# Fitting an antibody to an acidic TRAM domain protein

An acidic protein poses a chemical problem for an antibody. Its carboxylates are comfortable in water, so a binder that covers them must offer hydrogen bonds or opposite charges in exchange, while also fitting the nonpolar side chains between them. The target here is a TRAM domain-containing protein from Natrialbaceae, possibly just one domain of it, and the binder is an antibody Fv.

Target: MTELTIPRDAGTEEASALVKEHVAVGDKVEIREADRTGGDDVAMTGEVTGIEPGYLELDGQSPKNGSPRYDEIRTVTRVDAETGGH

Starting antibody: VH: QVQLVQSGAEVKKPGSSVKVSCKASGGTLSVYPVGWVRQAPGQGLEWVGSVYPISGTANYARKFQGRVTITADKSSNIAYMELTSLRFEDTAVYYCARAIILTDVDLDGDLSYRITVWGQGTTVTVSS VL: QSALTQPPSASGSPGQSVTISCTGTYNNIGRANFVSWYQQHAGKVPKLMIFEVSRRGSGVPDRFSGSKSGNTASLTVSGLQAEDEADYYCSSFDSSESVLVFGGGTKLTVL

Structure prediction before any mutation:
């Protein structure tokens, strides 16, 4: 599994550019977001269904319901690289 | 779109130093590793080293250790490569490159360098 | 001496397939799936064609493909076209040296 880490100082445009270079529509990903209250990172998984200007669409969901905004993303891991299996 | 524009060609004598600049436009270098790759006439690509602008941490190929310094100025969006004690064999085109570094979740210490943006190159000629 | 070994040249006729090999060690090719391939036309800057062994770079046509077996990576150019004539470099991270390394390059000629 290949992981992209978004630098803490990245703005939305920089984070968006990094994500767009790392994923494509149809990829299965695990996204970790920084918890704004200082707690543990929030993890979510899904299939990329859209690469939108402000957010990464997972499973056709809205930004409020499981599709992360680029400026909230800490890591993006591609998880669709299975070896030898069906 | 990010573009990398390098300083102009240099003609240097053996034993001197050269400092090549690399300015980003249309984006920032601050969050990306900046690498340097050289190519001697008729030869292949050779990695020189890199810097992480955020931390200022640099890493150099063993061949250049002790003669090269790679830095970045986050405020001006410019990276630099300085090579000292120049020799005739340092004659080459020097490219700066913006890299993306990826990690393998299951393997410690393994890195992927993906170079999608290259500067136009700076020709350094070492002659007497 | 390059850390990664490529044949110095390769050739094919238009419409044929050509495969370029890149042989290294466990620490630079075999261990991880991080091999990249760069195309360089004469007088031009390099262009990323393949990354992570088999993923195509942006705007790279389907006829470019990559694979790896053991410590050998391969770039295959199918449906060879005149514009594919260029130098090709493999690249990977060497975990024992903690640096990026390149192959010596392969000059691809379209006959």
């Amino acid at each position: 599994m290949t992981e992209l880490t978004i630098p803490r100082d990245a703005g939305t445009e920089e984070a968006s550019a990094l994500v767009k270079e790392h994923v494509a529509v149809g990829d299965k990903v695990e996204i970790r977001e920084a918890d704004r209250t200082g707690g543990d990172d929030v993890a979510m998984t899904g299939e990329v269904t859209g690469i939108e200007p402000g957010y990464l669409e997972l499973d056709g969901q809205s930004p409020k319901n499981g599709s992360p905004r680029y400026d909230e993303i800490r890591t993006v891991t591609r998880v669709d690289a299975e070896t030898g299996g069906h | 779109q990010v573009q990398l524009v390098q300083s102009g060609a240099e003609v240097k004598k053996p034993g001197s130093s050269v400092k090549v600049s690399c300015k980003a436009s249309g984006g920032t270098l601050s969050v990306y590793p900046v690498g340097w790759v050289r190519q001697a006439p008729g030869q292949g690509l050779e990695w020189v080293g890199s810097v992480y602008p955020i931390s200022g941490t640099a890493n150099y190929a063993r061949k250049f250790q002790g003669r090269v310094t790679i830095t970045a100025d986050k405020s001006s969006n410019i990276a630099y490569m300085e090579l000292t004690s120049l020799r005739f064999e340092d004659t080459a085109v020097y490219y700066c490159a913006r890299a993306i570094i990826l990690t393998d979740v299951d393997l410690d210490g393994d890195l992927s360098y993906r170079i999608t943006v290259w500067g136009q190159g700076t020709t350094v000629t070492v002659s007497s | 001496q390059s850390a990664l070994t490529q044949p110095p040249s390769a050739s094919g006729s238009p419409g044929q397939s050509v495969t370029i090999s890149c042989t290294g060690t466990y620490n630079n090719i075999g261990r991880a799936n991080f091999v990249s391939w760069y195309q360089q036309h004469a007088g031009k800057v390099p262009k990323l064609m393949i990354f992570e062994v088999s993923r195509r770079g942006s705007g790279v046509p389907d006829r470019f493909s990559g694979s790896k077996s053991g410590n050998t990576a391969s770039l295959t150019v199918s449906g060879l076209q005149a514009e594919d004539e260029a130098d090709y470099y493999c690249s990977s991270f060497d975990s024992s040296e903690s640096v990026l390394v390149f192959g010596g390059g392969t000059k691809l000629t379209v006959l």

Numbering runs sequentially along each chain, without an antibody numbering scheme. All structures and binding effects here come from computation, and none from measurement. Each variant is built on and compared with the template, the best design so far.

## The helical face and the N-terminal strand

Modelling heavy I100L with light S95T suggests better binding. Heavy I100, in CDR-H3, lies against target L18 and E21, whereas leucine meets E21 and H22. Branching farther from the backbone may suit this helical surface. Heavy S30 also gains a hydrogen bond to target E14, and heavy Y32 now rests on E21. Light 95 makes no lasting contact either way, though its share of the gain is untested. Both replacements enter the template.

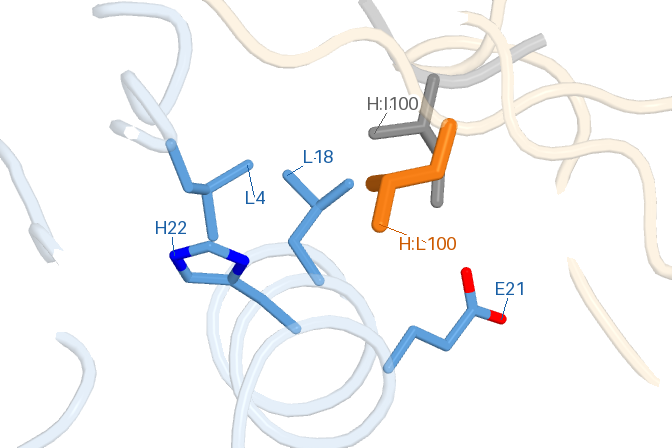
Heavy I100L beside target L4, L18, E21 and H22, with the old side chain gray, the new one orange and target residues blue. Only one of the repeated predictions is pictured each time, with dashes for its possible hydrogen bonds; the text goes by what most predictions agree on, which may be fewer bonds.

What heavy Y32H/L100R does is sharply reduce predicted binding. In the template, heavy Y32 of CDR-H1 covers target L18 and E21 and hydrogen-bonds to E21. The variant cannot be placed reliably, so its contacts are unknown. A shorter ring and a charge in place of leucine could each disturb the fit.

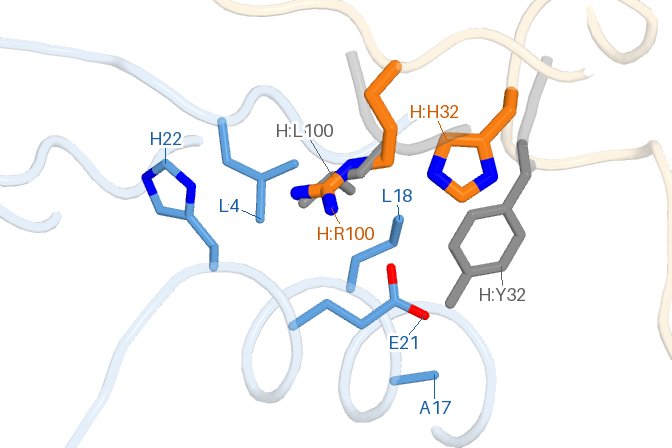
Heavy Y32H/L100R with target L18, E21 and H22.

Heavy V105T/D106T makes the modelled hold neither appreciably tighter nor looser, and the template stays. Threonine, shaped much like valine, keeps heavy 105's backbone bond to target M1 and its packing against M1 and E3. Its extra hydrogen bond to the M1 backbone may only repay the water it displaces. Heavy 106 has no persistent contact in either model.

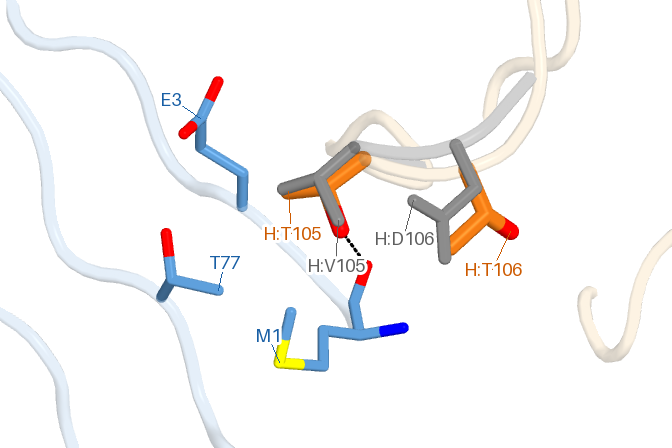
Heavy V105T/D106T near target M1 and E3.

With heavy L100N/T103N, predicted binding deteriorates greatly. Heavy L100 supplies nonpolar contact with target E21 and H22, while heavy T103 pairs backbone to backbone with target E3. No dependable model of the complex emerges. Asparagine is more polar than leucine and favors extended strands less than threonine, so either replacement could be responsible.

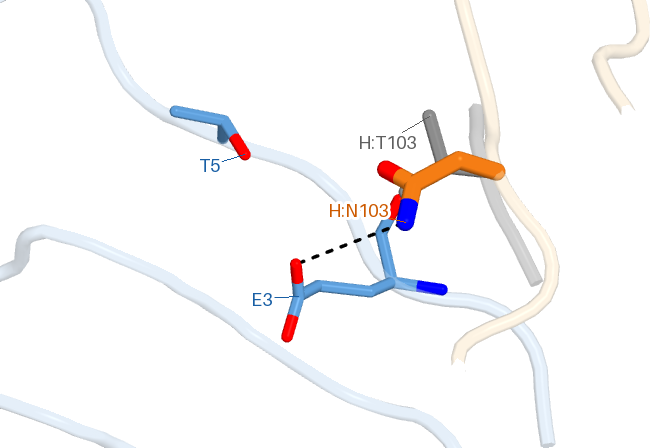
Heavy T103N near target E3 and T5.

Introduced together, heavy P33V/I54L/L102V are a predicted improvement and become part of the template. Heavy 33 stays out of contact, and heavy 54 in CDR-H2 meets target P7 and D9 as before. Heavy 102 trades target H22 for E3 while keeping T2 and L4. Valine may suit that strand, or removing proline may relax CDR-H1, but the contacts do not single out a cause.

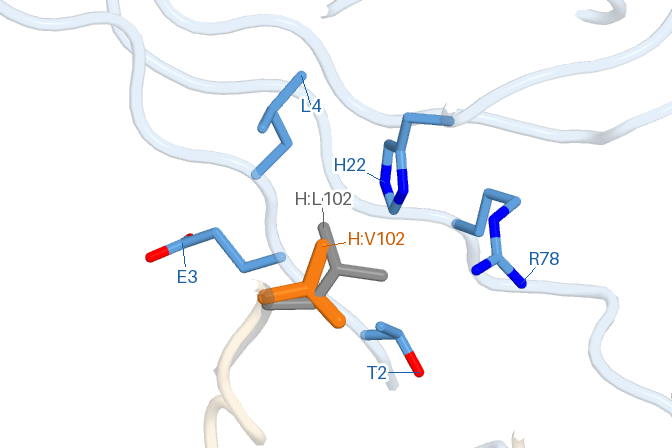
Heavy L102V among target T2, E3, L4 and H22.

## Around heavy CDR-H1 and CDR-H2

Evaluating heavy S30Y/Y32S/L100M suggests far poorer binding. Tyrosine at heavy 30 gives up serine's hydrogen bond to target E14 and only grazes D9, A10 and E14. Serine at heavy 32 loses the ring's contacts with target L18 and E21. Methionine at heavy 100 retains target E21 and H22 and adds L4, so the CDR-H1 losses look the likelier cause.

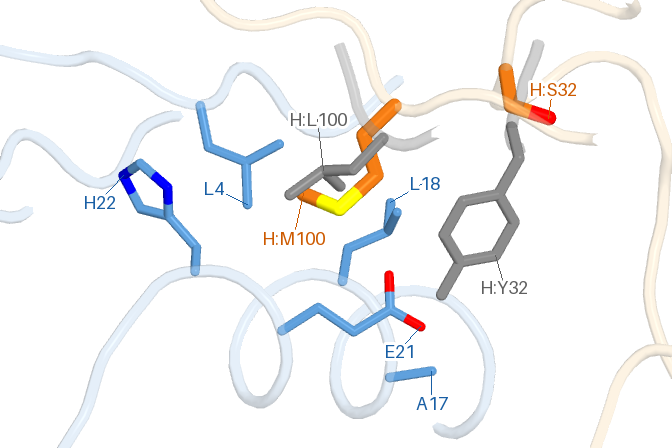
Heavy L100M and Y32S beside target L4, L18, E21 and H22.

Heavy Y32R/Y52H reduces predicted binding. Arginine at heavy 32 still meets target L18 and forms a salt bridge with E21, but no longer packs against that glutamate. Heavy 52 loses its faint contact with target P7. Since heavy R98 already pairs with E21, a second positive charge may be worth less than tyrosine's broad ring.

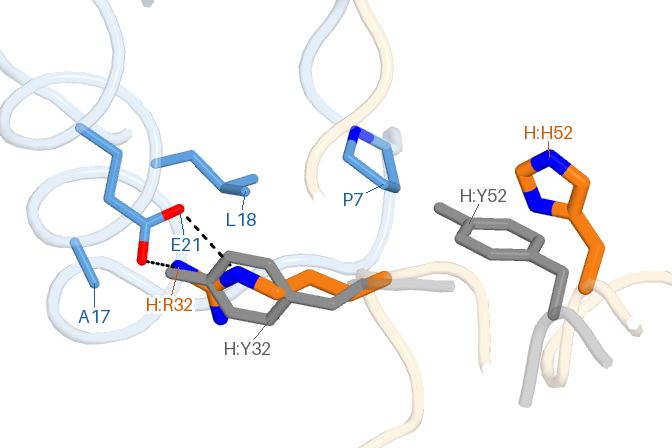
Heavy Y32R/Y52H with target P7, L18 and E21.

The next change, heavy Y52N/T103R, loosens the modelled hold. Arginine at heavy 103 keeps the backbone bond to target E3 and adds packing and a salt bridge there, and heavy V102 reaches target H22. However, heavy 52 again leaves target P7, and light E52 loses its hydrogen bond to target T2. An exposed salt bridge may not repay those losses. Both variants lacking heavy Y52 fare worse, so that ring may matter more than its slight contact implies.

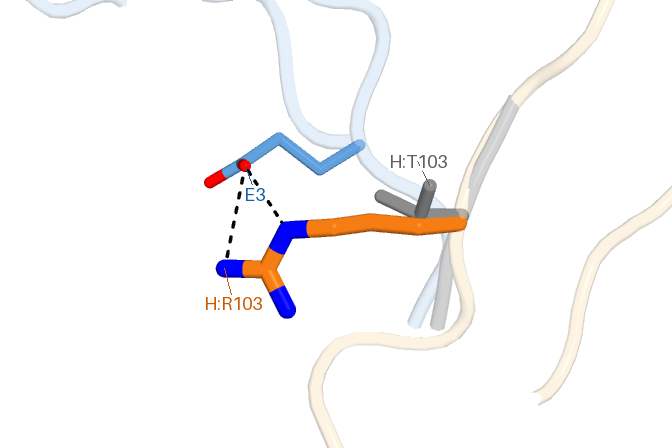
Heavy T103R next to target E3.

## The light chain's edge

For heavy D106W with light R55S, computed binding deteriorates. Tryptophan adds target M1 to the H86 contact that heavy D106 makes in this template. Light R55, in CDR-L2, forms a salt bridge with target D27 and lies against R78 despite their like charges. Serine loses the bridge and only brushes R78, which plausibly outweighs the added packing.

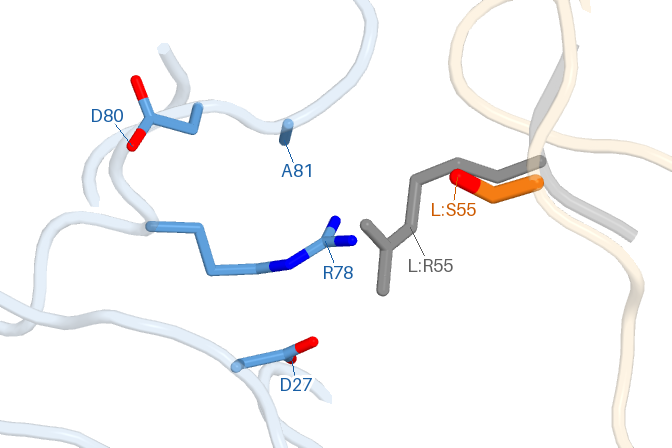
Light R55S near target D27 and R78.

Heavy Y32L with light F34E/V53K is a large predicted setback, leaving no trustworthy binding arrangement. Leucine cannot supply heavy Y32's hydrogen bond to target E21. Light F34, which just reaches target T2, and light V53, which makes no lasting contact, both become charged, possibly unsettling their loops. The three effects cannot be separated.

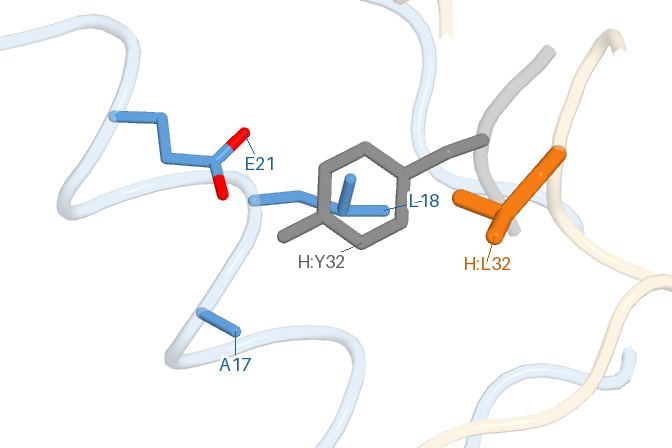
Heavy Y32L beside target A17, L18 and E21.

## CDR-H3 and its surroundings

Modelling heavy G109N/Y113L suggests better binding, and both replacements join the template. Neither CDR-H3 position contacts the target steadily, before or after, so direct contacts do not explain the gain. An effect on the loop's shape is one possibility.

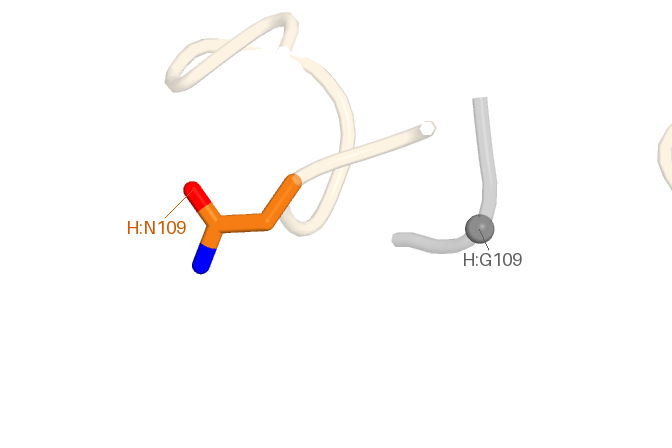
Heavy G109N, with the old binder overlaid on the new pose and no target residue close enough to draw.

Heavy T57E/D106S/L107V leaves predicted binding about as it was, and is not kept. Heavy 57 and 107 remain out of contact. Heavy D106 now hydrogen-bonds to the backbone of target M1, which serine only skims, and heavy L100 loses its contact with target E21. Both losses appear tolerable here.

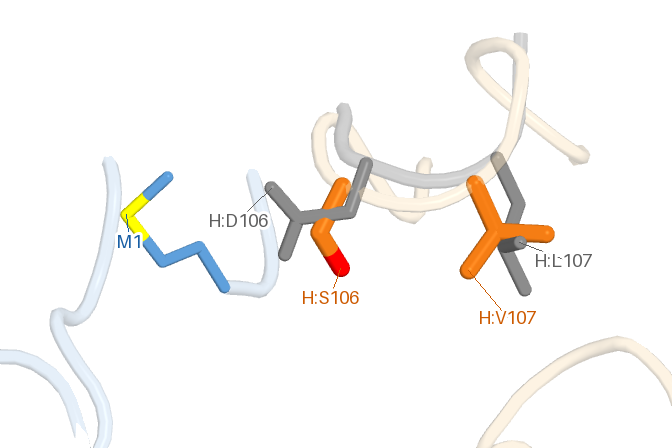
Heavy D106S/L107V near target M1.

After heavy S55D/D106S, the modelled hold is essentially the same, so the template stands. Heavy 55 in CDR-H2 does not engage the target as either residue. Heavy 106 again loses its bond to target M1, supporting the inference that this bond adds little.

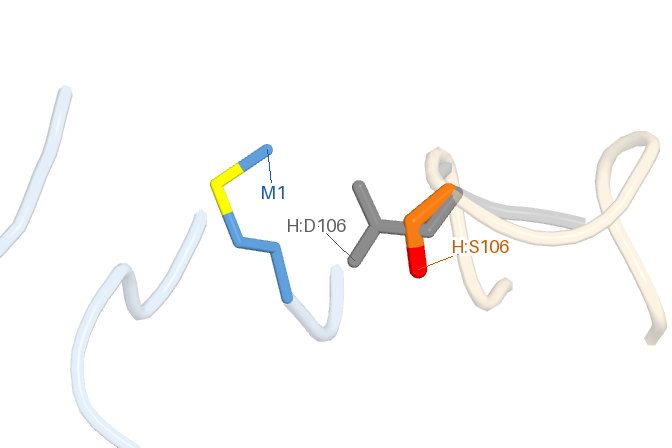
Heavy D106S beside target M1.

With heavy T57E/V102L, predicted binding persists roughly unchanged, and neither replacement is adopted. Heavy 57 still makes no contact. Heavy V102 meets only target T2 in this template, and restoring leucine adds L4 and H22 without evident benefit. Either nonpolar residue seems to serve, which cautions against crediting valine for the earlier gain.

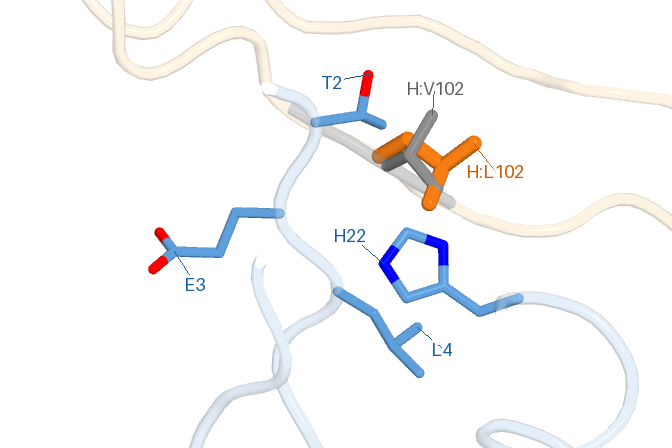
Heavy V102L among target T2, E3, L4 and H22.

Heavy D106G/R114G with light R55Y is a predicted setback. The glycines remove hydrogen bonds from heavy 106 and 114 to the backbones of target M1 and E21, respectively, and may loosen the loop. Light Y55 leaves target D27 and R78 for E82 and H86. Heavy V102 gains target E3 and L4, and light F51 gains H86, but this new packing apparently cannot replace the lost polar contacts.

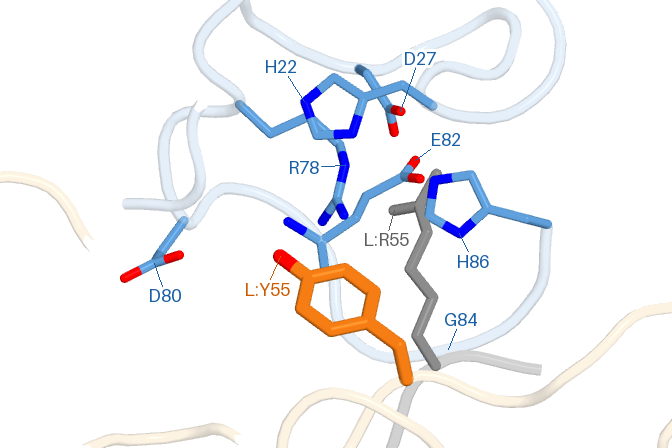
Light R55Y with target D27, R78, E82 and H86.

## What the target wants

The best design carries heavy P33V/I54L/I100L/L102V/G109N/Y113L and light S95T. It is predicted to bind far better than the starting antibody, with a confidently modelled interface.

Final antibody: VH: QVQLVQSGAEVKKPGSSVKVSCKASGGTLSVYVVGWVRQAPGQGLEWVGSVYPLSGTANYARKFQGRVTITADKSSNIAYMELTSLRFEDTAVYYCARALIVTDVDLDNDLSLRITVWGQGTTVTVSS VL: QSALTQPPSASGSPGQSVTISCTGTYNNIGRANFVSWYQQHAGKVPKLMIFEVSRRGSGVPDRFSGSKSGNTASLTVSGLQAEDEADYYCSSFDTSESVLVFGGGTKLTVL

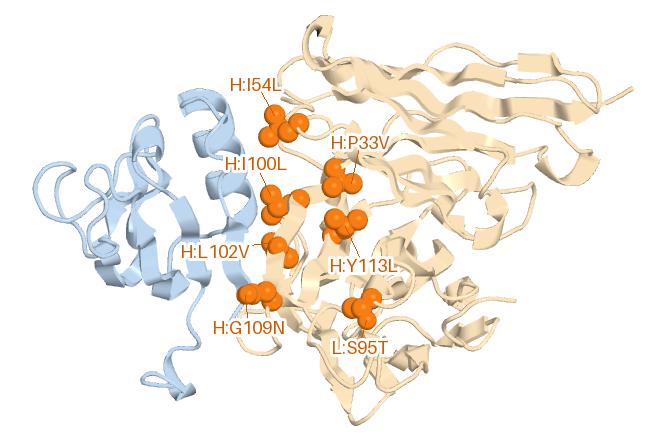
The whole final complex, with the target pale blue, the binder pale orange and side chains that differ from the start as orange spheres.

On the helical face, the predictions favor nonpolar cover with well-placed polar partners. Heavy L100 fits against target L4, L18, E21 and H22, while heavy Y32 covers L18 and hydrogen-bonds to E21. Heavy R98, R114 and T116 also engage target E21, and heavy S30 bonds to E14. Heavy V31 and L54 cover target P7.

Along the target's N-terminus, they favor backbone pairing through heavy T103 and a branched valine or threonine at heavy 105, with valine or leucine at heavy 102. Heavy 106 tolerates small polar residues. At the light chain's edge, they favor complementary charges: light R55 against target D27, and light E52 against target R78.

The predictions argue against replacing heavy Y32, Y52 or L100, or light R55. Every variant that does so fares worse, although each carries other replacements too. Avoid trading these established contacts for extra bulk or a new salt bridge simply because the target is acidic.